Student: The target is bacterial ribonuclease HII, with the sequence: MRESRRNMARRSSDSPAPSRPPARPAAAGPVARAKTPAKPGPDFALETALLGTGLHFVVGIDEAGRGPLAGPVVASAVLLDPAAIPDGLDDSKALSAADRERLFAEILRTATVSIASASAGEIDRINIRQATLAAMRRALAGLPDRPCHALIDGRDVPSLLGCAATAVIGGDARSLSVAAASIVAKVTRDRMMKRLCQAFPVYGFGQHMGYGTPFHLEALARHGPCRHHRTSFSPVRQHPLPFAS

The starting minibinder is: EKDDLEELIDLFLSVSLDAKFYVISNKRKLKFKYPDKNKELEIEVDKDNKVKNISKKDIIKFLKK

All structures and binding outcomes here are computed, not measured.

Suppose the binder gets leucine in place of Tyr22 and valine in place of Ser25, both in its first strand. Tyr22 rests against target Ile115 and shares a backbone hydrogen bond with it, while Ser25 grazes target Ala111 and Thr112. What happens to binding?

Tutor: Predicted binding increases, so this design becomes the reference, the best so far and the base for further mutations. Leu22 lies against target Gly142, and Val25 meets target Leu108 and forms a backbone hydrogen bond with target Val113. Valine favors strands and may improve pairing with the target's strand, though the two mutations share the credit.

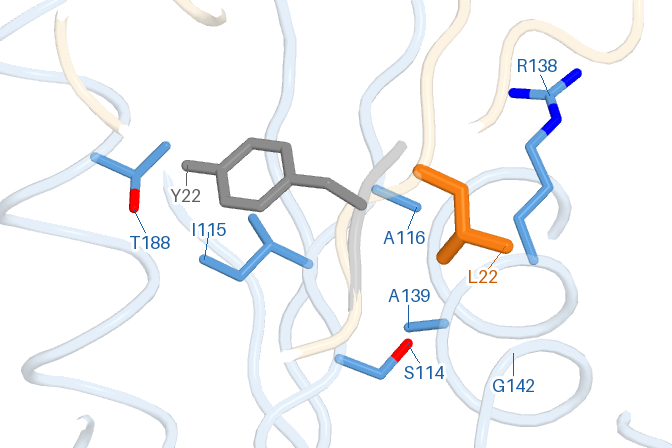
Leucine in place of Tyr22 near target Ile115 and Gly142, with the old side chain gray, the new one orange and target residues blue. The close-ups each come from a single predicted structure, whose polar contacts are dashed; the text goes by what most predictions agree on, which may be fewer bonds.

Student: Binder Lys2 sits in a loop with no lasting target contact. How should a design with isoleucine in its place rank?

Tutor: Below the reference, by prediction. Ile2 finds no steady partner either, and binder Asp10 gains a salt bridge to target Arg195. The contacts don't explain the decline.

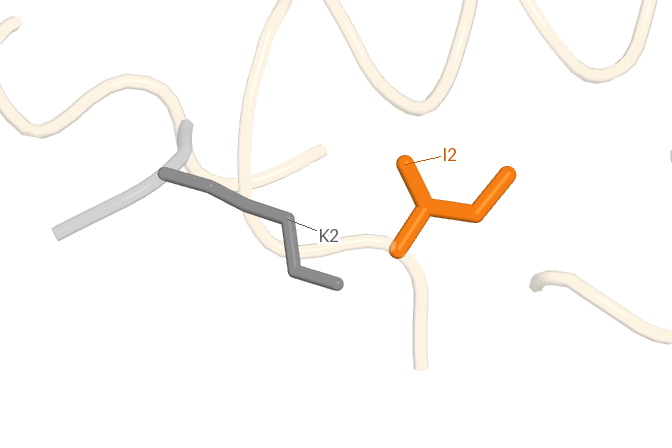
Isoleucine in place of Lys2, with the old binder overlaid on the new pose and no target residue near enough to draw.

Student: Asp10, in the binder's first helix, forms a salt bridge with target Arg191, and Ile24 in its strand touches target Gly142. How would binding shift with arginine in place of Asp10 and phenylalanine in place of Ile24?

Tutor: It is predicted to weaken. Phe24 lies against target Thr112 and Pro144, while Arg10 puts a positive charge beside target Arg191. Turning attraction into repulsion is a plausible cause, although the bulky ring could contribute.

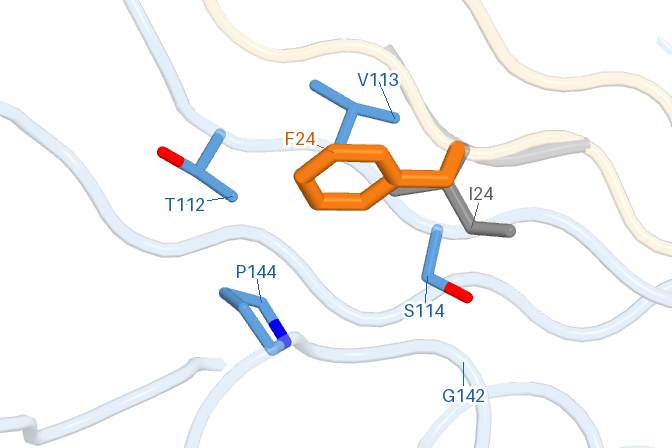
Phenylalanine in place of Ile24, near target Thr112, Gly142 and Pro144.

Student: The binder's loop residue Leu17 nestles against target Met192, Arg195 and Leu196, and its Leu22 touches target Gly142. With methionine in place of Leu17 and arginine in place of Leu22, would binding get stronger?

Tutor: No, it is expected to weaken instead. Met17 keeps target Met192 and Arg195 but loses Leu196, and Arg22 lies against target Ala116 and Arg138. Either the lost hydrophobic contact or the pairing of two arginines might be responsible.

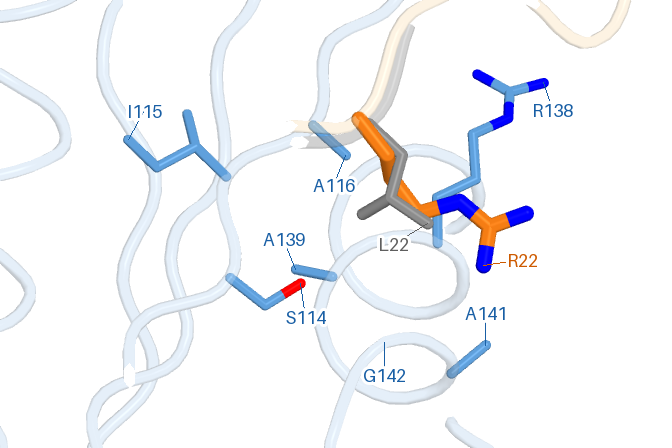
Arginine in place of Leu22, near target Ala116, Arg138 and Gly142.

Student: Ile9 in the binder's helix brushes target Phe104 and Leu108, and Val23 in its strand bonds to target Ile115 through the backbone. With only leucine in place of Ile9 and alanine in place of Val23, would binding remain the same?

Tutor: No, modelled binding decreases. Leu9 settles against target Phe104 and Ile115, and Ala23 keeps the backbone bond, so the contacts suggest no clear cause. Alanine's weaker preference for strands may matter.

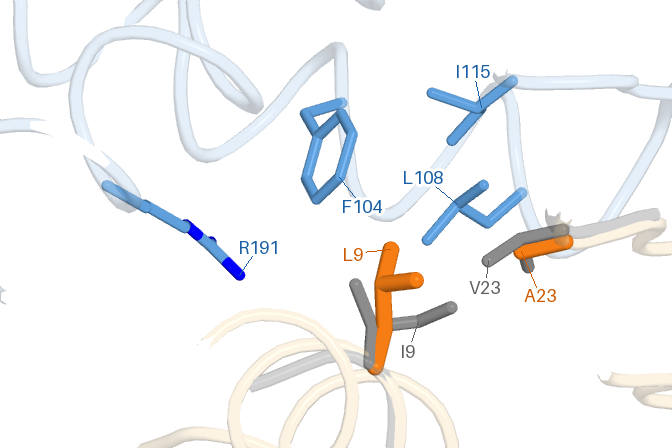
Alanine in place of Val23 and leucine in place of Ile9, near target Phe104, Leu108 and Ile115.

Student: Take arginine in place of Glu6, leucine in place of Phe21 and glutamate in place of Ile24. In the binder's helix, Glu6 touches target Ala105 and forms a salt bridge with target Arg191. In its strand, Phe21 contacts target Met192 and Ser117, with a backbone bond to the latter, and Ile24 touches target Gly142. What happens to binding?

Tutor: Predicted binding drops sharply. Arg6 pairs with target Glu101 and meets Phe104 and Ala105, but sits near the target's positive Arg191. Leu21 shifts to target Ile115, and Glu24 hardly reaches target Pro144. Binder Val25 and Asn26 also lose hold of target Leu108 and Thr112, respectively. Charge repulsion and a loosened strand may both contribute.

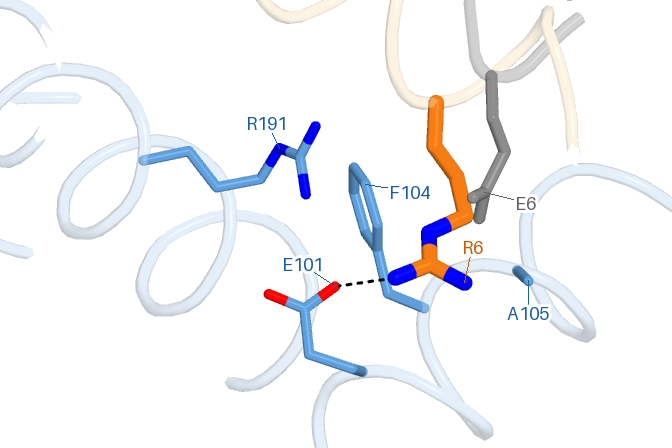
Arginine in place of Glu6, near target Glu101, Phe104, Ala105 and Arg191.

Student: How should a design with tyrosine in place of Phe21 and lysine in place of Asn49 rank? Phe21 rests on target Ser117 and Met192, and Asn49, in a binder loop, skims target Arg109.

Tutor: Far below the reference in the predictions. Tyr21 only grazes target Ile115, Ala116 and Ser117, while Lys49 presses against the like charge of target Arg109. The added hydroxyl may fit poorly where phenylalanine sits, but its effect can't be separated from the lysine's.

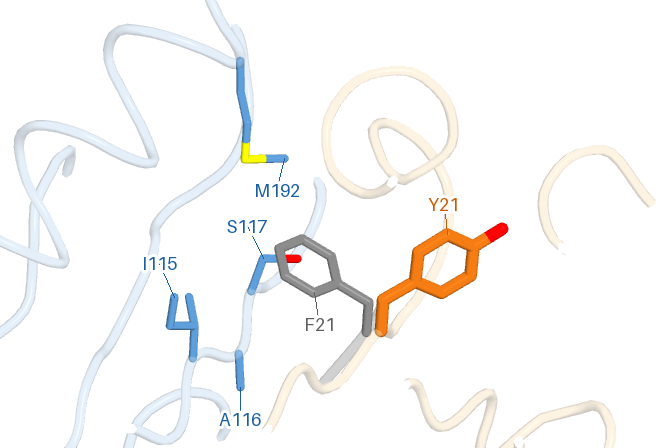
Tyrosine in place of Phe21, near target Ile115, Ser117 and Met192.

Student: How would binding shift with proline in place of Leu17 and leucine in place of Ile24? Leu17 contacts target Met192, Arg195 and Leu196, and Ile24 contacts target Gly142.

Tutor: Computed binding weakens. Pro17 touches target Leu196 and His228, giving up Met192 and Arg195, and Leu24 meets target Pro144. Binder Leu5 and Asp10 gain contacts with target Arg109 and Arg195, but Phe21 loses its backbone bond to target Ser117. Proline's rigid backbone may distort the loop leading into the strand.

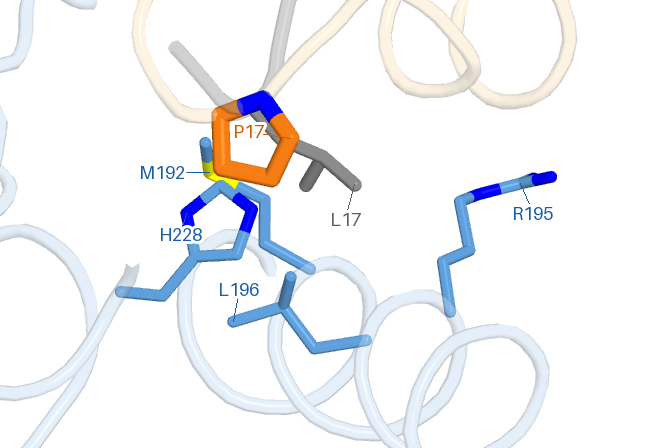
Proline in place of Leu17, near target Met192, Arg195, Leu196 and His228.

Student: Leu13 in the binder's helix sits against target Thr188, Arg191 and Met192, and Phe21 against target Ser117 and Met192. Would serine in place of Leu13 and isoleucine in place of Phe21 strengthen binding?

Tutor: No, the prediction is weaker binding. Both new residues make only glancing contact, and binder Asp18 loses a hydrogen bond to target His228, although binder Phe12 and Leu17 reach target Ile115 and Pro72. The smaller side chains probably leave the hydrophobic patch around target Met192 poorly covered.

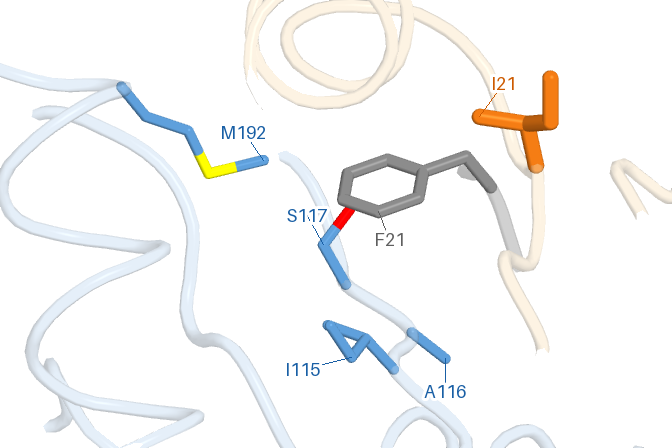
Isoleucine in place of Phe21, near target Ile115, Ser117 and Met192.

Student: If the only difference were leucine in place of Ile24, which touches target Gly142, would binding remain the same?

Tutor: No, predicted binding increases, and this becomes the reference. Leu24 rests on target Pro144, while binder Asp18 loses its hydrogen bond to target His228. Leucine branches farther from the backbone, which may suit the proline ring. This also points to Pro17 as the problem in the earlier pair.

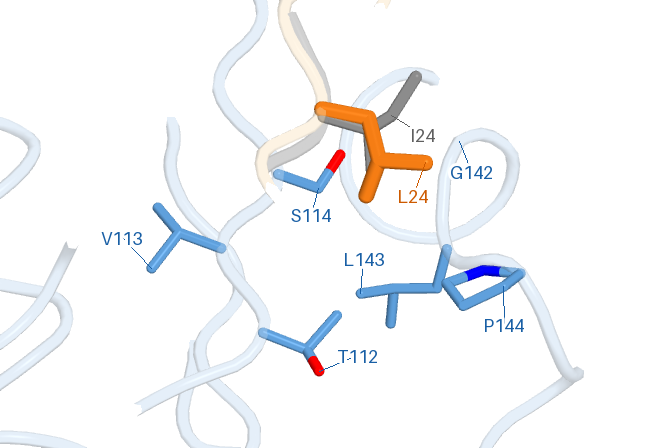
Leucine in place of Ile24, near target Gly142, Leu143 and Pro144.

Student: Consider alanine in place of Leu8, a binder helix residue with no steady target contact, and isoleucine in place of Leu22, which touches target Gly142. What happens to binding?

Tutor: Modelled binding increases, and both mutations join the reference. Ile22 contacts target Arg138 as well as Gly142, while Ala8 stays off the interface. Binder Phe21 gains target Ile115, and binder Ile9 loses target Leu108. Isoleucine's strand preference and wider contact may help, but neither mutation is tested alone.

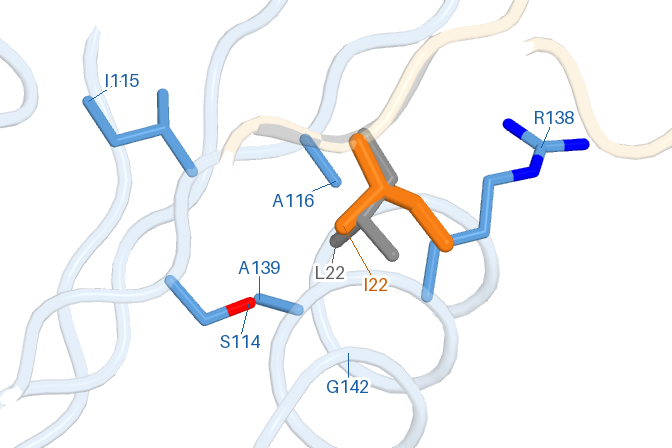
Isoleucine in place of Leu22, near target Arg138 and Gly142.

Student: On the binder's helix, Asp10 lies against target Arg191 in a salt bridge, and Ser14 touches target Arg195. How should glutamate in place of Asp10 with threonine in place of Ser14 rank?

Tutor: Its predicted place is below the reference. Glu10 bridges to both arginines and Thr14 hydrogen-bonds to target Arg195, yet binder Glu6 loses contact with target Phe104. Extra polar bonds may not repay the cost of shedding water and ordering a longer side chain.

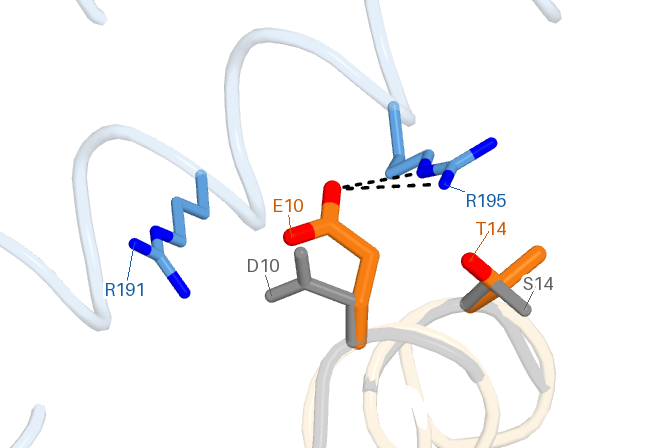
Glutamate in place of Asp10 and threonine in place of Ser14, near target Arg191 and Arg195.

Student: How would binding shift with glutamate in place of Asp10, the partner of target Arg191, and arginine in place of Asn26, a binder strand residue hydrogen-bonded to target Thr112?

Tutor: It is expected to weaken. Glu10 keeps the salt bridge, and Arg26 lies along target Thr112 and Pro144 without the hydrogen bond. Binder Glu6 and Ile22 lose target Phe104 and Gly142, respectively. Both designs with Glu10 fall behind, suggesting that the shorter aspartate fits better, though neither isolates it.

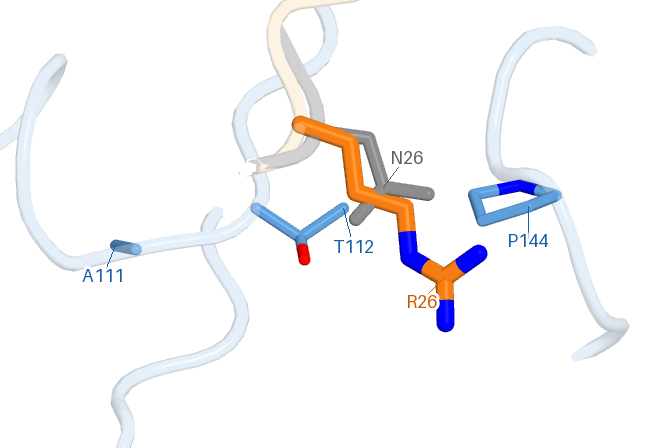
Arginine in place of Asn26, near target Ala111, Thr112 and Pro144.

Student: In the reference, binder Lys2 lies near the like charge of target Arg191, Val23 pairs with target Ile115, and Asn26 bonds to target Thr112. With isoleucine in place of both Lys2 and Val23, and tyrosine in place of Asn26, would binding get stronger?

Tutor: Yes, it is predicted to, and all three enter the reference. Ile2 has no steady contact, Ile23 keeps the backbone bond, and Tyr26 covers target Thr112 and Pro144. Binder Asp10 and Phe21 lose some packing, against target Arg191 and Ile115. Relieved repulsion or the ring's fit could help, but Ile2 alone fares worse on an earlier reference, so credit is uncertain.

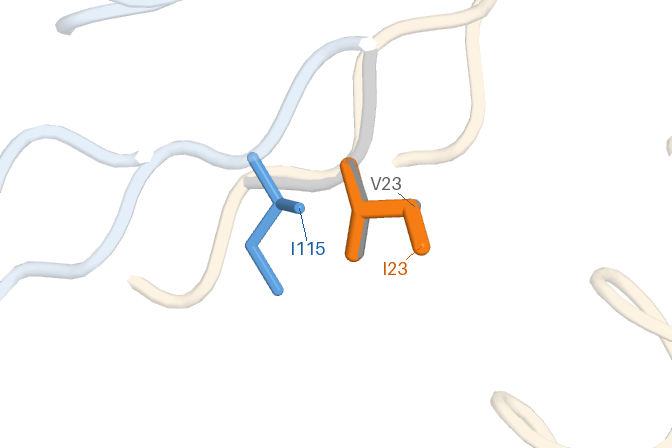
Isoleucine in place of Val23, beside target Ile115.

Student: The binder's loop residue Asp18 just brushes target Ser119 and His228. With only glutamate in its place, would binding remain the same?

Tutor: Yes, computed binding is about the same, and the reference keeps Asp18. Glu18 reaches target Arg227 in a salt bridge and leans on target His228, but competition from water may cancel the benefit.

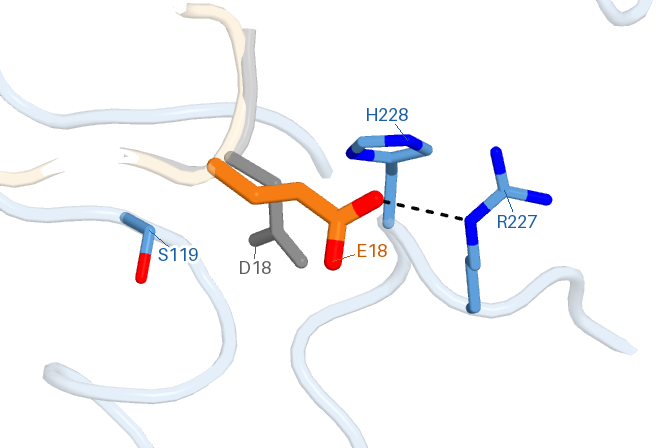
Glutamate in place of Asp18, near target Ser119, Arg227 and His228.

Student: Lys64, in the binder's second helix, has no lasting target contact. What happens with alanine in its place?

Tutor: Predicted binding stays about level, and the reference is unchanged. Ala64 is also off the interface, which probably explains it.

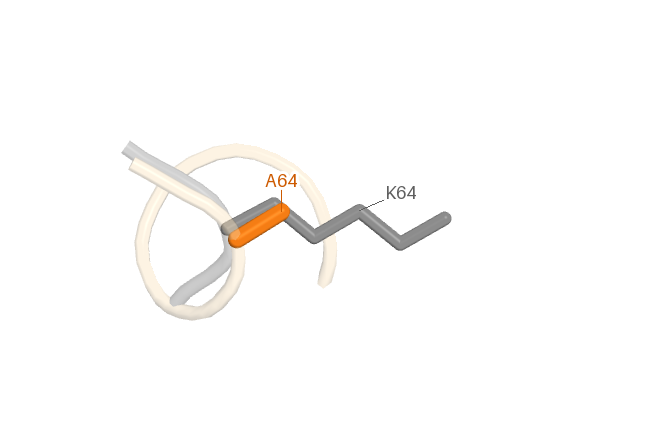
Alanine in place of Lys64, with no target residue near enough to draw.

Student: Ser16, in a binder loop, lightly touches target Met192. How should tryptophan in its place rank?

Tutor: Far below the reference, by prediction. Trp16 makes no steady target contact, and binder Asp10 regains packing against target Arg191, so the contacts don't account for the drop. Perhaps the loop cannot accommodate so large a ring.

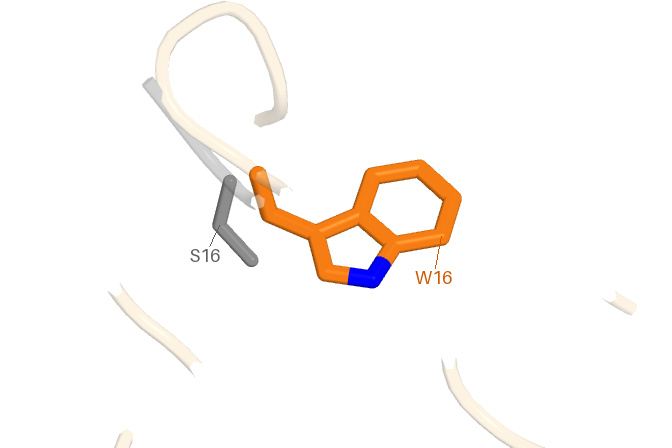
Tryptophan in place of Ser16, with no target residue near enough to draw.

Student: Which design is best overall?

Tutor: The current reference, carrying Ile2, Ala8, Ile22, Ile23, Leu24, Val25 and Tyr26. It is predicted to bind far better than the start, with a confidently modelled interface. Its sequence is: EIDDLEEAIDLFLSVSLDAKFIILVYKRKLKFKYPDKNKELEIEVDKDNKVKNISKKDIIKFLKK

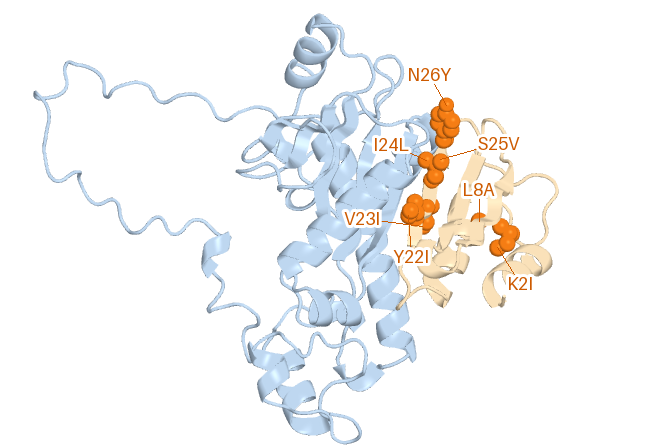
The whole final complex, with the target pale blue, the binder pale orange and side chains that differ from the start as orange spheres.

Student: What does this target want from a binder?

Tutor: The predictions favor a binder strand whose backbone pairs with target Val113 and Ile115, with strand-forming valine or isoleucine at positions 22, 23 and 25. Next to these, Leu24 and Tyr26 cover target Pro144, and the leucine is the one gain shown in isolation. They also favor hydrophobic Leu13, Leu17 and Phe21 on the binder around target Met192, and acidic Glu6 and Asp10 facing target Arg191.

They disfavor tryptophan at binder position 16. Judging from combined mutations, they also disfavor positive charges near the target's arginines, a small polar residue at 13, proline at 17 and the tested replacements for Phe21. An extra salt bridge alone brings no assured gain in predicted binding.